# Side-chain changes in a nanobody modelled against a Prevotella DUF4369 protein

A single tryptophan, the only one in the target sequence, lies in a helix at the site examined here, among aromatic, aliphatic and positively charged side chains. The target was a DUF4369 domain-containing protein from an unclassified Prevotella, and the sequence used may represent one domain of it. The binder was a 124-residue nanobody (VHH). All structures and binding effects below were inferred by computation, and none was observed experimentally.

Target sequence: MKKILFACVITLTTITLGGCKSENKIVNGKCHIMGTINPKFNGKKIFLVPMTRPATMETVDSMVVADGKFAFTADTCDLRVIRVDYHFRIGVQDLLVITEPGDLVVNIDSISSCKGTPQNDSLQAWKERTERFNMECQPFMIDGRNAEKRGDLATAATMQAKLDSIRREYRKESNALGESMKGTSLGDFLLKQFPKTYKKKMPDGSIKEVEFF

Starting nanobody sequence: QVQLVESGGGLVQAGDSLRVSCAGSGFAFAFATSGWFRQAPGKEREFVASISQAGSILYADSVRGRFTISRDNAESMMYLQMNSLKPEDTAVYYCAAIFLFGRSPTSEDYFLYWGQGTQVTVSS

A model of the two together, with the target as the first chain:
């Protein structure tokens, strides 16, 4: 119980102890990505796509998968996505990575993963937490929708309350990770995705800062 | 809480174009798999289009070539441009999203955040 939360914090602690301060501001070395993928993708293009800046097919890094392997080298530290050249692929999970200096090992599969650098190790742990969050929410979403369909508003409200609680905790955890890593690519990404507050336009036209958690 | 708010629905004639929009309150589309669903009167809600966090796009066969999904990450907006509208496109259109999940977006069970919908009516 505490170990599950501590495991997420342990991954955070490992990353925060790794000393990857401001890597997206200063890149002294290169990110070497060594990847594996099912050999059925041999001959297909795979891409390293920037998430924080515009990219086109002409400007995005790509290569052709060979022998179930691919590799990328990046000399700027930012968020990227590794994906095979299709708009949507049932059975293949696109993978968010951070091109911080170091050697990154990646596997692209139905559940993709990465390891080998401090920010990416923390990102992997957060990805796994996010996948658990998604699974925690799903039954309440289904039950709530079904209750609405049958007119059972009391059940629908109960399911929504459970969802609100789970979502609030997940946002709080994700924001806390971002705060602990503030100034890194991962930390800044998390704070942008999971701010503590948002601006709400009230019925009277005023703007109020409202807390998510 | 996170809110998705649709707008831009209305009444149009067959063959017309219409753009519906989805605004994210406390929500950034750059890092979500998101999309559009629609529900016609008396029918189940059905998939229309999706865009993954990586930008991969999928369309339902019934709208392919006529509808275009896009997003504006700077403004926290997602759009559905609907061209060559037909009476069978009449429905309430919903936007939906989930963070960091790259599995199939065609099932509504996959999406965890939903708007309340905007009505699109196409008269013959």
């Amino acid at each position: 119980m505490k170990k599950i939360l501590f495991a997420c914090v342990i991954t955070l602690t490992t990353i925060t102890l790794g000393g990857c301060k401001s890597e997206n501001k200063i890149v002294n070395g290169k990110c070497h990505i060594m990847g594996t993928i099912n050999p059925k993708f041999n001959g297909k293009k795979i891409f390293l796509v920037p998430m924080t800046r515009p990219a086109t097919m002409e400007t995005v890094d790509s290569m052709v998968v060979a022998d179930g392997k691919f590799a990328f080298t990046a000399d700027t530290c930012d968020l990227r996505v590794i994906r095979v050249d299709y708009h949507f692929r049932i059975g293949v999970q696109d993978l968010l990575v951070i091109t911080e200096p170091g050697d990154l090992v990646v596997n692209i599969d139905s559940i993709s993963s990465c390891k080998g650098t401090p920010q990416n190790d923390s990102l992997q742990a957060w990805k796994e937490r996010t996948e658990r969050f998604n699974m925690e929410c799903q039954p309440f979403m289904i039950d709530g929708r079904n209750a609405e369909k049958r007119g059972d508003l009391a059940t629908a409200a109960t399911m929504q309350a459970k969802l609100d609680s789970i979502r609030r905790e997940y946002r709080k955890e994700s924001n806390a990770l971002g705060e602990s890593m503030k100034g890194t690519s991962l930390g800044d990404f998390l704070l942008k995705q999971f701010p503590k507050t948002y601006k709400k336009k009230m019925p009277d036209g005023s703007i109020k800062e409202v807390e998510f958690f | 809480q996170v809110q998705l708010v649709e707008s831009g629905g209305g009444l149009v004639q067959a063959g017309d174009s219409l753009r519906v929009s989805c605004a994210g309150s406390g929500f950034a589309f750059a890092f979500a798999t998101s999309g559009w669903f629609r529900q016609a009167p008396g029918k189940e809600r059905e998939f229309v289009a999706s865009i993954s966090q990586a930008g991969s796009i999928l369309y339902a066969d019934s709208v392919r070539g006529r509808f275009t999904i896009s997003r504006d990450n700077a403004e926290s907006m997602m759009y559905l441009q609907m061209n060559s509208l037909k009476p069978e496109d009449t429905a309430v259109y919903y936007c939906a999203a989930i963070f960091l999940f790259g599995r199939s977006p065609t099932s509504e069970d996959y999406f965890l955040y939903w708007g309340q919908g905007t009505q699109v009516t196409v008269s013959s």

Residues were numbered sequentially along each chain, without an antibody numbering scheme. Each variant carried one change to the nanobody and was compared with the working design, meaning the best design up to that point. The starting nanobody served first in that role, although it could not be placed on the target with confidence.

## The CDR3 loop

The change p.Arg103Met lowered predicted affinity. It replaced a positively charged CDR3 side chain with a flexible, nonpolar one. Neither version of the nanobody had a reliable placement on the target, so no particular contact could be blamed, and Arg103 was kept.

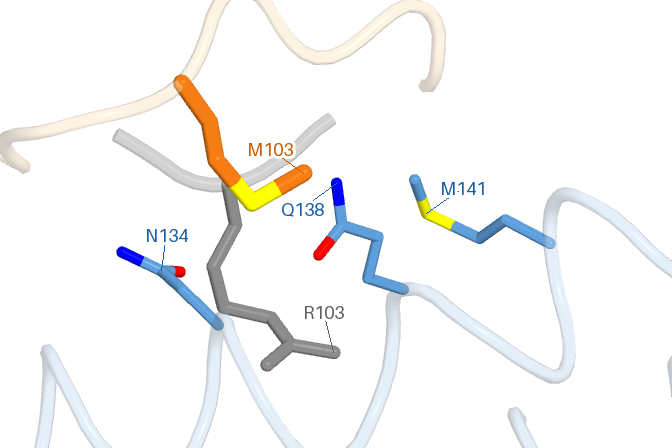
The p.Arg103Met change near target Asn134, Gln138 and Met141, with the previous binder overlaid on the new pose and the old side chain in gray, the new one in orange and target residues in blue. The close-ups each come from a single predicted structure, whose polar contacts are dashed; a bond that most other predictions lack is treated as absent in the text.

Relative to the working design, p.Leu112Phe was predicted to bind worse. Phenylalanine preserved the hydrophobic character of the position but put a larger, flat ring in place of a branched chain. The binding geometry was uncertain with either residue, and the change was discarded.

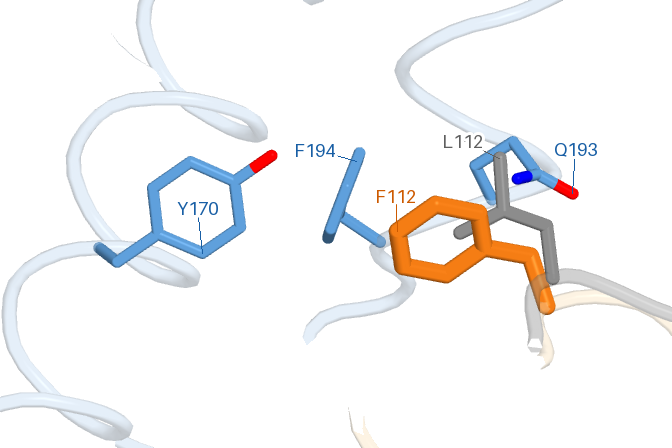
The p.Leu112Phe change near target Tyr170, Gln193 and Phe194, with the previous binder overlaid on the new pose.

The change p.Glu108Trp was unfavorable for modelled binding. It removed a negative charge and introduced the bulkiest aromatic side chain. The added nonpolar surface did not produce a well-defined complex, and the glutamate stayed.

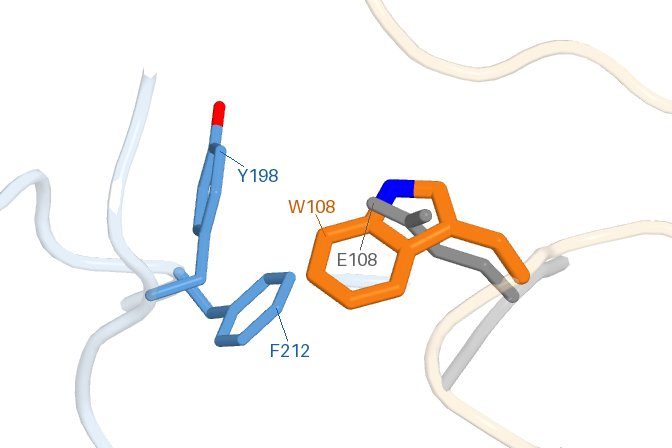
The p.Glu108Trp change near target Tyr198 and Phe212, with the previous binder overlaid on the new pose.

The computed effect of p.Ile98Gln was a drop in affinity. A hydrophobic, β-branched residue near the start of CDR3 gave way to a polar amide, which is more costly to bury without a hydrogen-bond partner. Whether that cost applied here was unclear, since neither model fixed the residue's surroundings. Ile98 was retained.

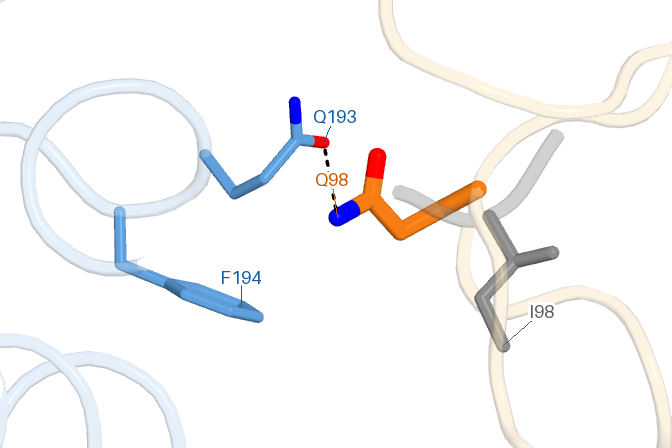
The p.Ile98Gln change near target Gln193 and Phe194, with the previous binder overlaid on the new pose.

Compared with the working design, p.Leu112Tyr was expected to bind less well. As with phenylalanine, the orientation of the nanobody remained unresolved. Both aromatic residues fared worse than leucine, which suggested that the ring's size or shape mattered more than the hydroxyl group, although no contacts were available to support this. Leu112 remained.

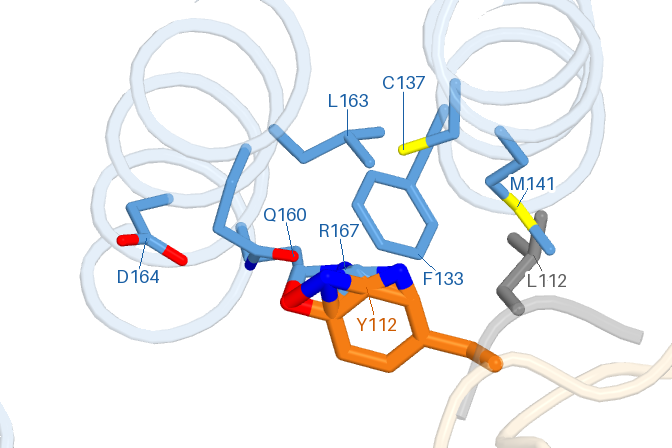
The p.Leu112Tyr change with target residues including Phe133, Cys137, Met141 and Arg167.

The change p.Tyr113Phe was roughly neutral for predicted binding. It deleted a hydroxyl group while preserving the aromatic ring at the end of CDR3. The hydroxyl therefore seemed to matter little in this background, where both placements were uncertain. With no gain to carry forward, Tyr113 was kept.

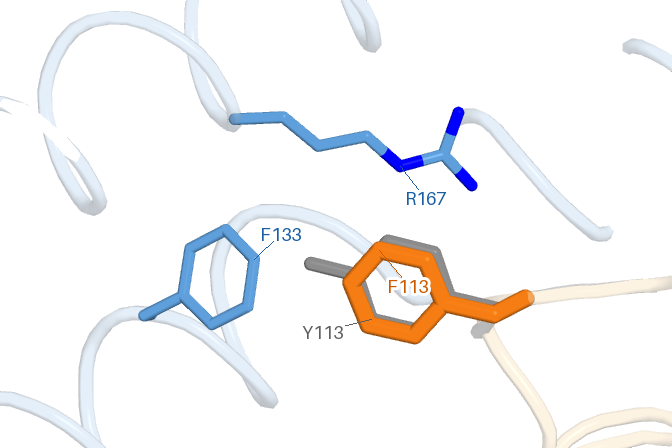
The p.Tyr113Phe change with target Phe133 and Arg167.

Introducing p.Asp109Pro reduced modelled affinity. Proline removed both the carboxylate and the backbone amide hydrogen, and it restricted the conformations open to the loop. No trustworthy complex emerged before or after the change to separate these effects, and the variant was set aside.

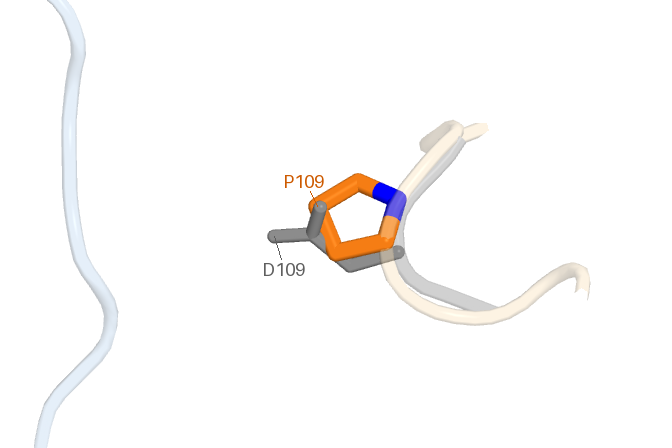
The p.Asp109Pro change, with the previous binder overlaid on the new pose and no target residue near enough to be shown.

Against the working design, p.Glu108Asp was predicted to be the weaker binder. It preserved the negative charge but shortened the side chain by one methylene group. Taken with the tryptophan result, this hinted that position 108 needed glutamate's combination of charge and reach. The binding mode was still undefined, so that reading was tentative, and Glu108 stayed.

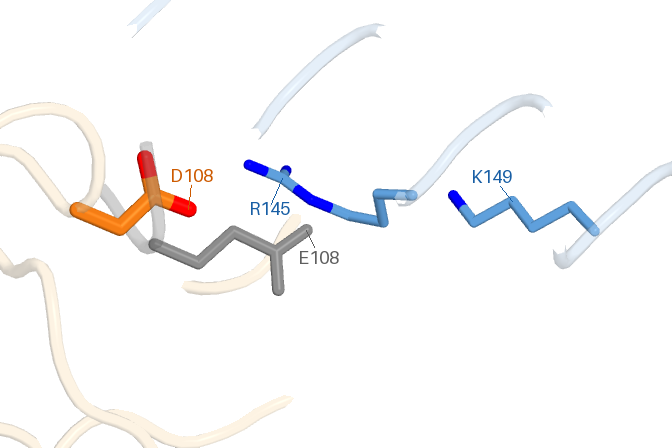
The p.Glu108Asp change with target Arg145 and Lys149.

The change p.Asp109Leu was computed to be unfavorable for binding. Leucine lacks proline's backbone constraints, yet it also fared worse than aspartate. Loss of the carboxylate was common to both variants and offered the simplest interpretation, though the models established no target partner for it. Asp109 was retained.

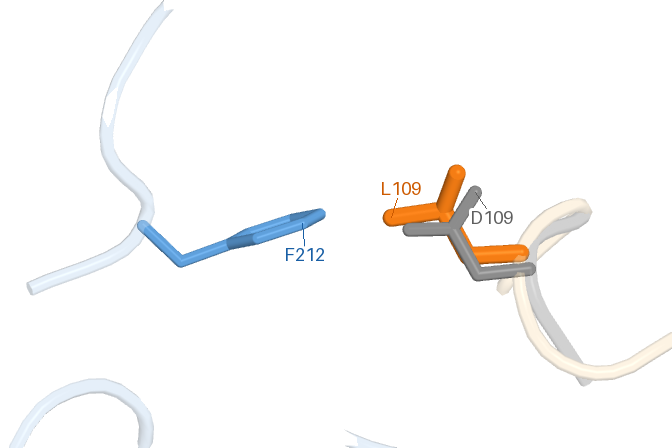
The p.Asp109Leu change near target Phe212, with the previous binder overlaid on the new pose.

With p.Phe111Ser, predicted affinity fell. A large aromatic side chain was reduced to a small polar one. Hydrophobic residues in this part of CDR3 often support the loop against the nanobody's own framework, but the poorly defined complexes gave no evidence for that or any other cause. Phe111 was kept.

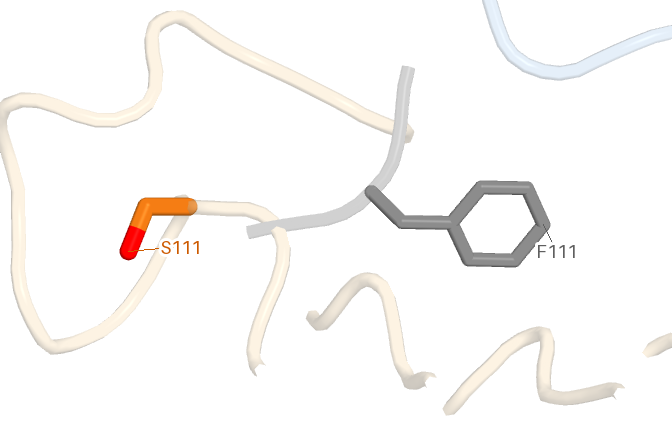
The p.Phe111Ser change, with the previous binder overlaid on the new pose and no target residue near enough to be shown.

Relative to the working design, p.Leu100Val was expected to bind more weakly. Valine is also aliphatic, but it is shorter and branches closer to the backbone. Hydrophobicity alone thus seemed insufficient at this position, although neither residue could be assigned dependable contacts. The leucine stayed.

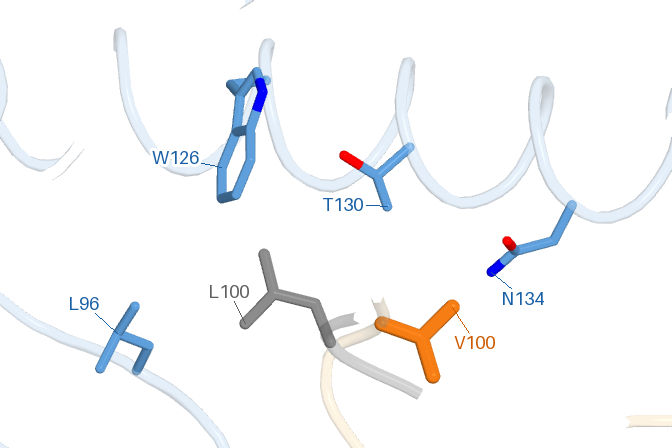
The p.Leu100Val change with target Leu96, Trp126, Thr130 and Asn134.

The change p.Phe99Trp was unfavorable for predicted binding. It enlarged an aromatic side chain and added a hydrogen-bond donor. The nanobody's position on the target was unsettled with either ring, leaving the result without a structural explanation. The starting sequence remained the working design.

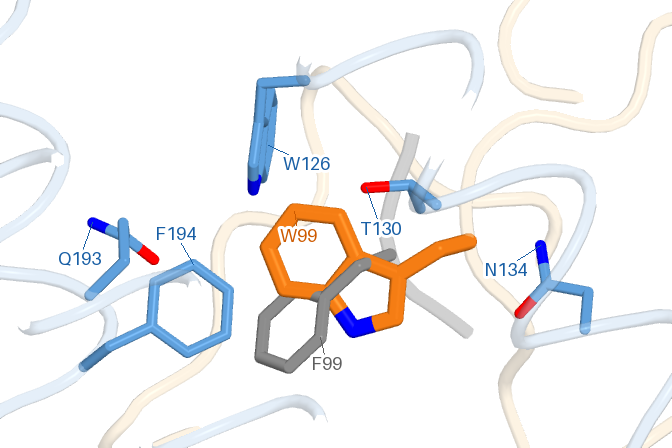
The p.Phe99Trp change with target Trp126, Thr130, Asn134, Gln193 and Phe194.

## The CDR1 loop

The change p.Ala28Asn raised predicted affinity. The alanine-containing nanobody had lacked a reliable placement, whereas the variant could be positioned on the target, with Asn28 just grazing target Lys192 and Gln193. A small polar amide is compatible with such neighbors, but contact this light did not readily account for the gain. An influence on the shape of CDR1 was possible, since asparagine tolerates turn conformations that alanine disfavors. This variant became the working design.

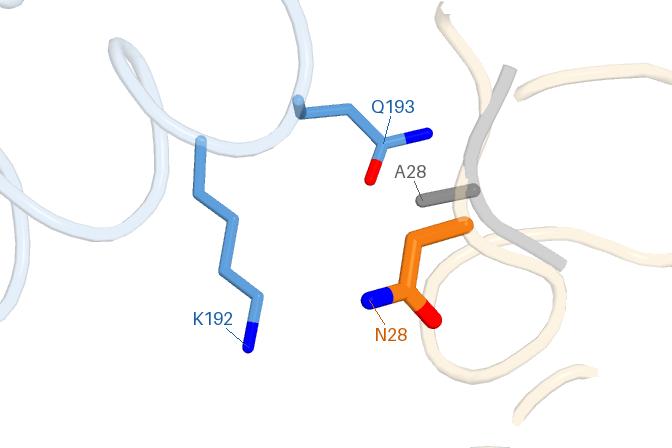
The p.Ala28Asn change with target Lys192 and Gln193.

Relative to the new working design, p.Phe31Ser was predicted to bind far worse. Nanobody Phe31 had rested against target Met51, Phe189 and Gln193, bridging a loop and a helix. With serine in its place, the complex could no longer be modelled with confidence. The ring probably served as an anchor, covering a largely nonpolar patch that a short hydroxyl-bearing side chain could neither fill nor complement. Phe31 was retained, together with Asn28.

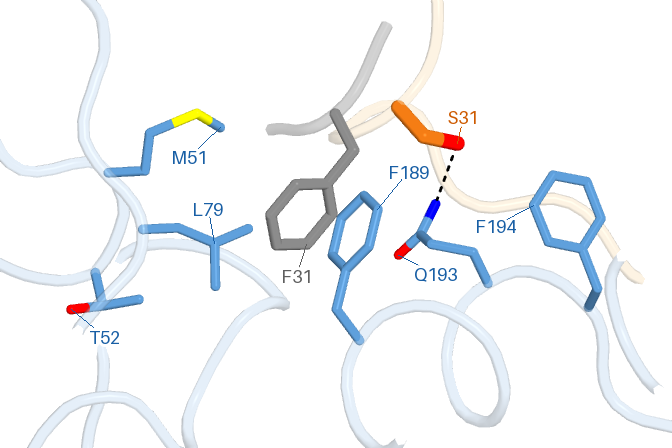
The p.Phe31Ser change with target residues including Met51, Leu79, Phe189 and Gln193.

## CDR2 and the neighboring loops

The change p.Gln53Met, in CDR2, was strongly favorable for predicted binding. Gln53 had made only glancing contact with target Met51 and Leu96, whereas the methionine packed against target Met51. The two side chains are similar in length, so the gain plausibly came from offering a nonpolar thioether to a hydrophobic surface in place of a polar amide.

The interface also shifted elsewhere. Nanobody Ser52 gained a hydrogen bond to target Asp94, while the backbone of nanobody Phe99 lost one to target Asn134, so the improvement may not have been purely local. Met53 joined Asn28 in the working design.

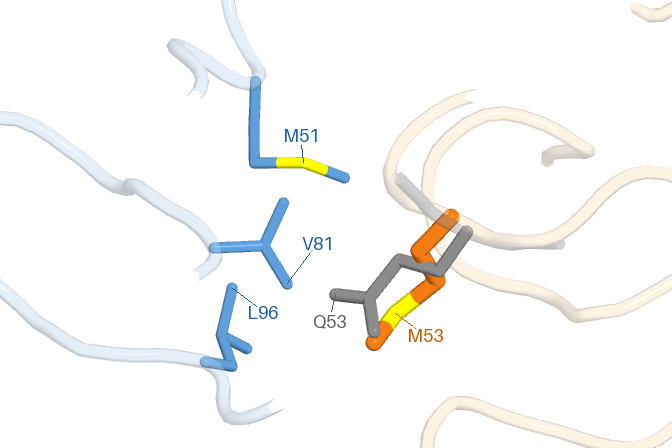
The p.Gln53Met change with target Met51, Val81 and Leu96.

In CDR3, p.Gly102Ser increased computed affinity. Neither glycine nor serine made a persistent contact with the target, and the differences appeared at other residues. The backbone of nanobody Phe99 regained its hydrogen bond to target Asn134, and nanobody Leu100 came to lie against target Lys127. In CDR2, Ser56 lost its packing against target Phe88. Serine allows fewer backbone conformations than glycine, so it may have steadied the preceding stretch of CDR3 against the target helix. Ser102 was carried forward.

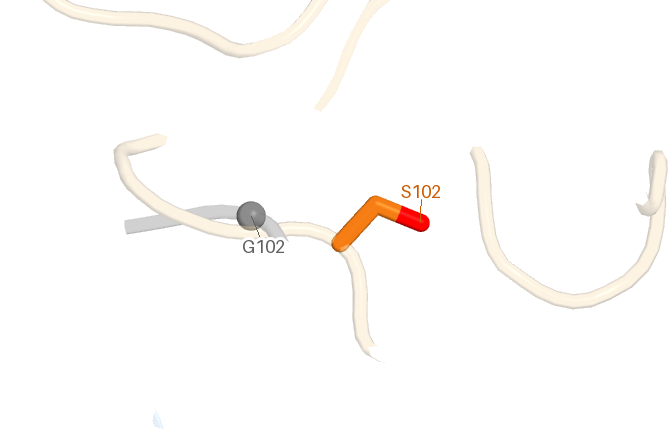
The p.Gly102Ser change, with no target residue near enough to be shown.

Relative to that working design, p.Thr33Arg in CDR1 was predicted to bind worse. Neither the threonine nor the arginine engaged the target consistently, so direct contacts did not explain the loss. The long, positively charged side chain may have disturbed neighboring loops or been poorly suited to a site that already carried several basic residues. Thr33 was kept.

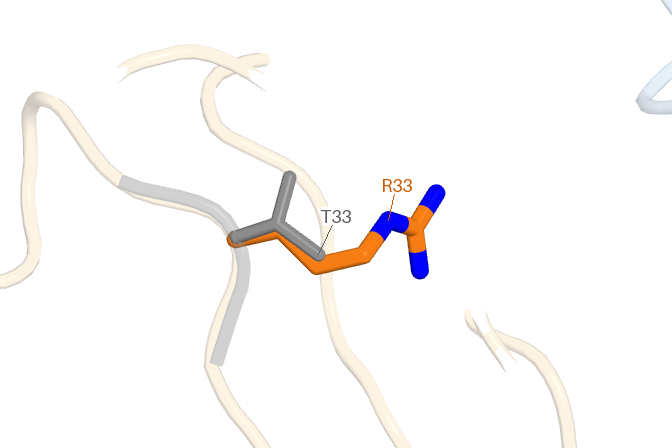
The p.Thr33Arg change, with no target residue near enough to be shown.

## The assembled interface

The best design overall combined p.Ala28Asn, p.Gln53Met and p.Gly102Ser. It was predicted to bind far better than the starting nanobody, and its interface was modelled with confidence.

Final nanobody sequence: QVQLVESGGGLVQAGDSLRVSCAGSGFNFAFATSGWFRQAPGKEREFVASISMAGSILYADSVRGRFTISRDNAESMMYLQMNSLKPEDTAVYYCAAIFLFSRSPTSEDYFLYWGQGTQVTVSS

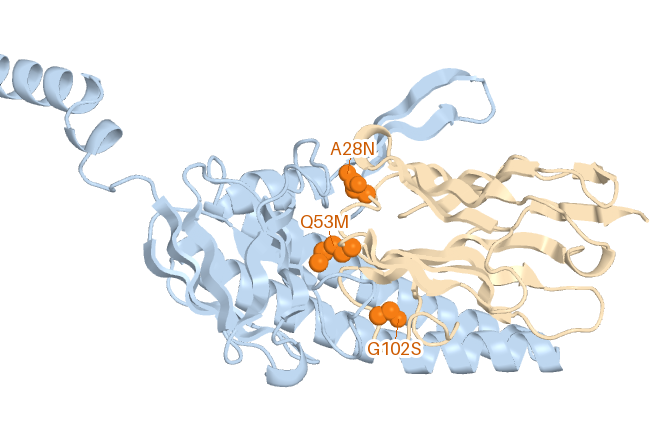
The whole final complex, with the target in pale blue, the nanobody in pale orange and the side chains that differ from the start as orange spheres.

None of the changed residues was among the principal contacts of this model, including Met53, which had packed against the target when first introduced. The changes may therefore have worked largely by helping the original residues settle into place.

In CDR1, Phe31 lay against target Met51, Leu79, Leu96, Phe189 and Gln193, and the backbone of Gly26 hydrogen-bonded to target Arg171. In CDR2, Ala54 packed against target Val81, Arg83 and Asp94 and made a backbone hydrogen bond to that arginine, while Ser56 hydrogen-bonded to target Arg89.

CDR3 ran along the target's helices. Its Ile98 rested on target Asn134, and Phe99 met target Phe133, Tyr170 and Phe194 while hydrogen-bonding through its backbone to Asn134. Leu100 covered the target's lone tryptophan, Trp126, along with Lys127 and Thr130, and Phe101 lay on target Gln93. Further along the loop, Leu112 packed against target Asn134 and Cys137 and made a backbone hydrogen bond to target Arg167, on which nanobody Tyr113 also rested.

Nanobody Glu108 and Asp109 both formed salt bridges with target Arg145. Asp109 also packed on target Ile142 and made a backbone hydrogen bond to target Gln138, a residue contacted by nanobody Tyr110 as well. In the framework, Glu44 paired with target Lys149, whereas Arg45 sat close to the like charge of target Arg145, a possible liability that was not tested.

## What the target favors in a binder

The predictions favored an aromatic anchor at nanobody position 31, over the patch around target Met51 and Phe189, and a flexible nonpolar side chain at position 53. They also favored asparagine over alanine at 28 and serine over glycine at 102, probably for indirect reasons.

Along the target helices, the models favored hydrophobic residues of particular sizes: isoleucine at nanobody position 98, phenylalanine at 99, and leucine at 100 and 112, with either tyrosine or phenylalanine tolerated at 113. Facing target Arg145, they favored acidic side chains, specifically glutamate at 108 and aspartate at 109. These preferences were less certain, because they were tested before the nanobody had a reliable placement, but they were consistent with the final contacts.

Above all, the predictions argued against replacing the ring at nanobody position 31 with a small polar group. They also disfavored larger side chains at 99 and 112, shorter ones at 100 and 108, a polar amide at 98, and loss of either acidic residue. Even outside the main contacts, arginine at 33, methionine at 103 and serine at 111 were each predicted to weaken binding.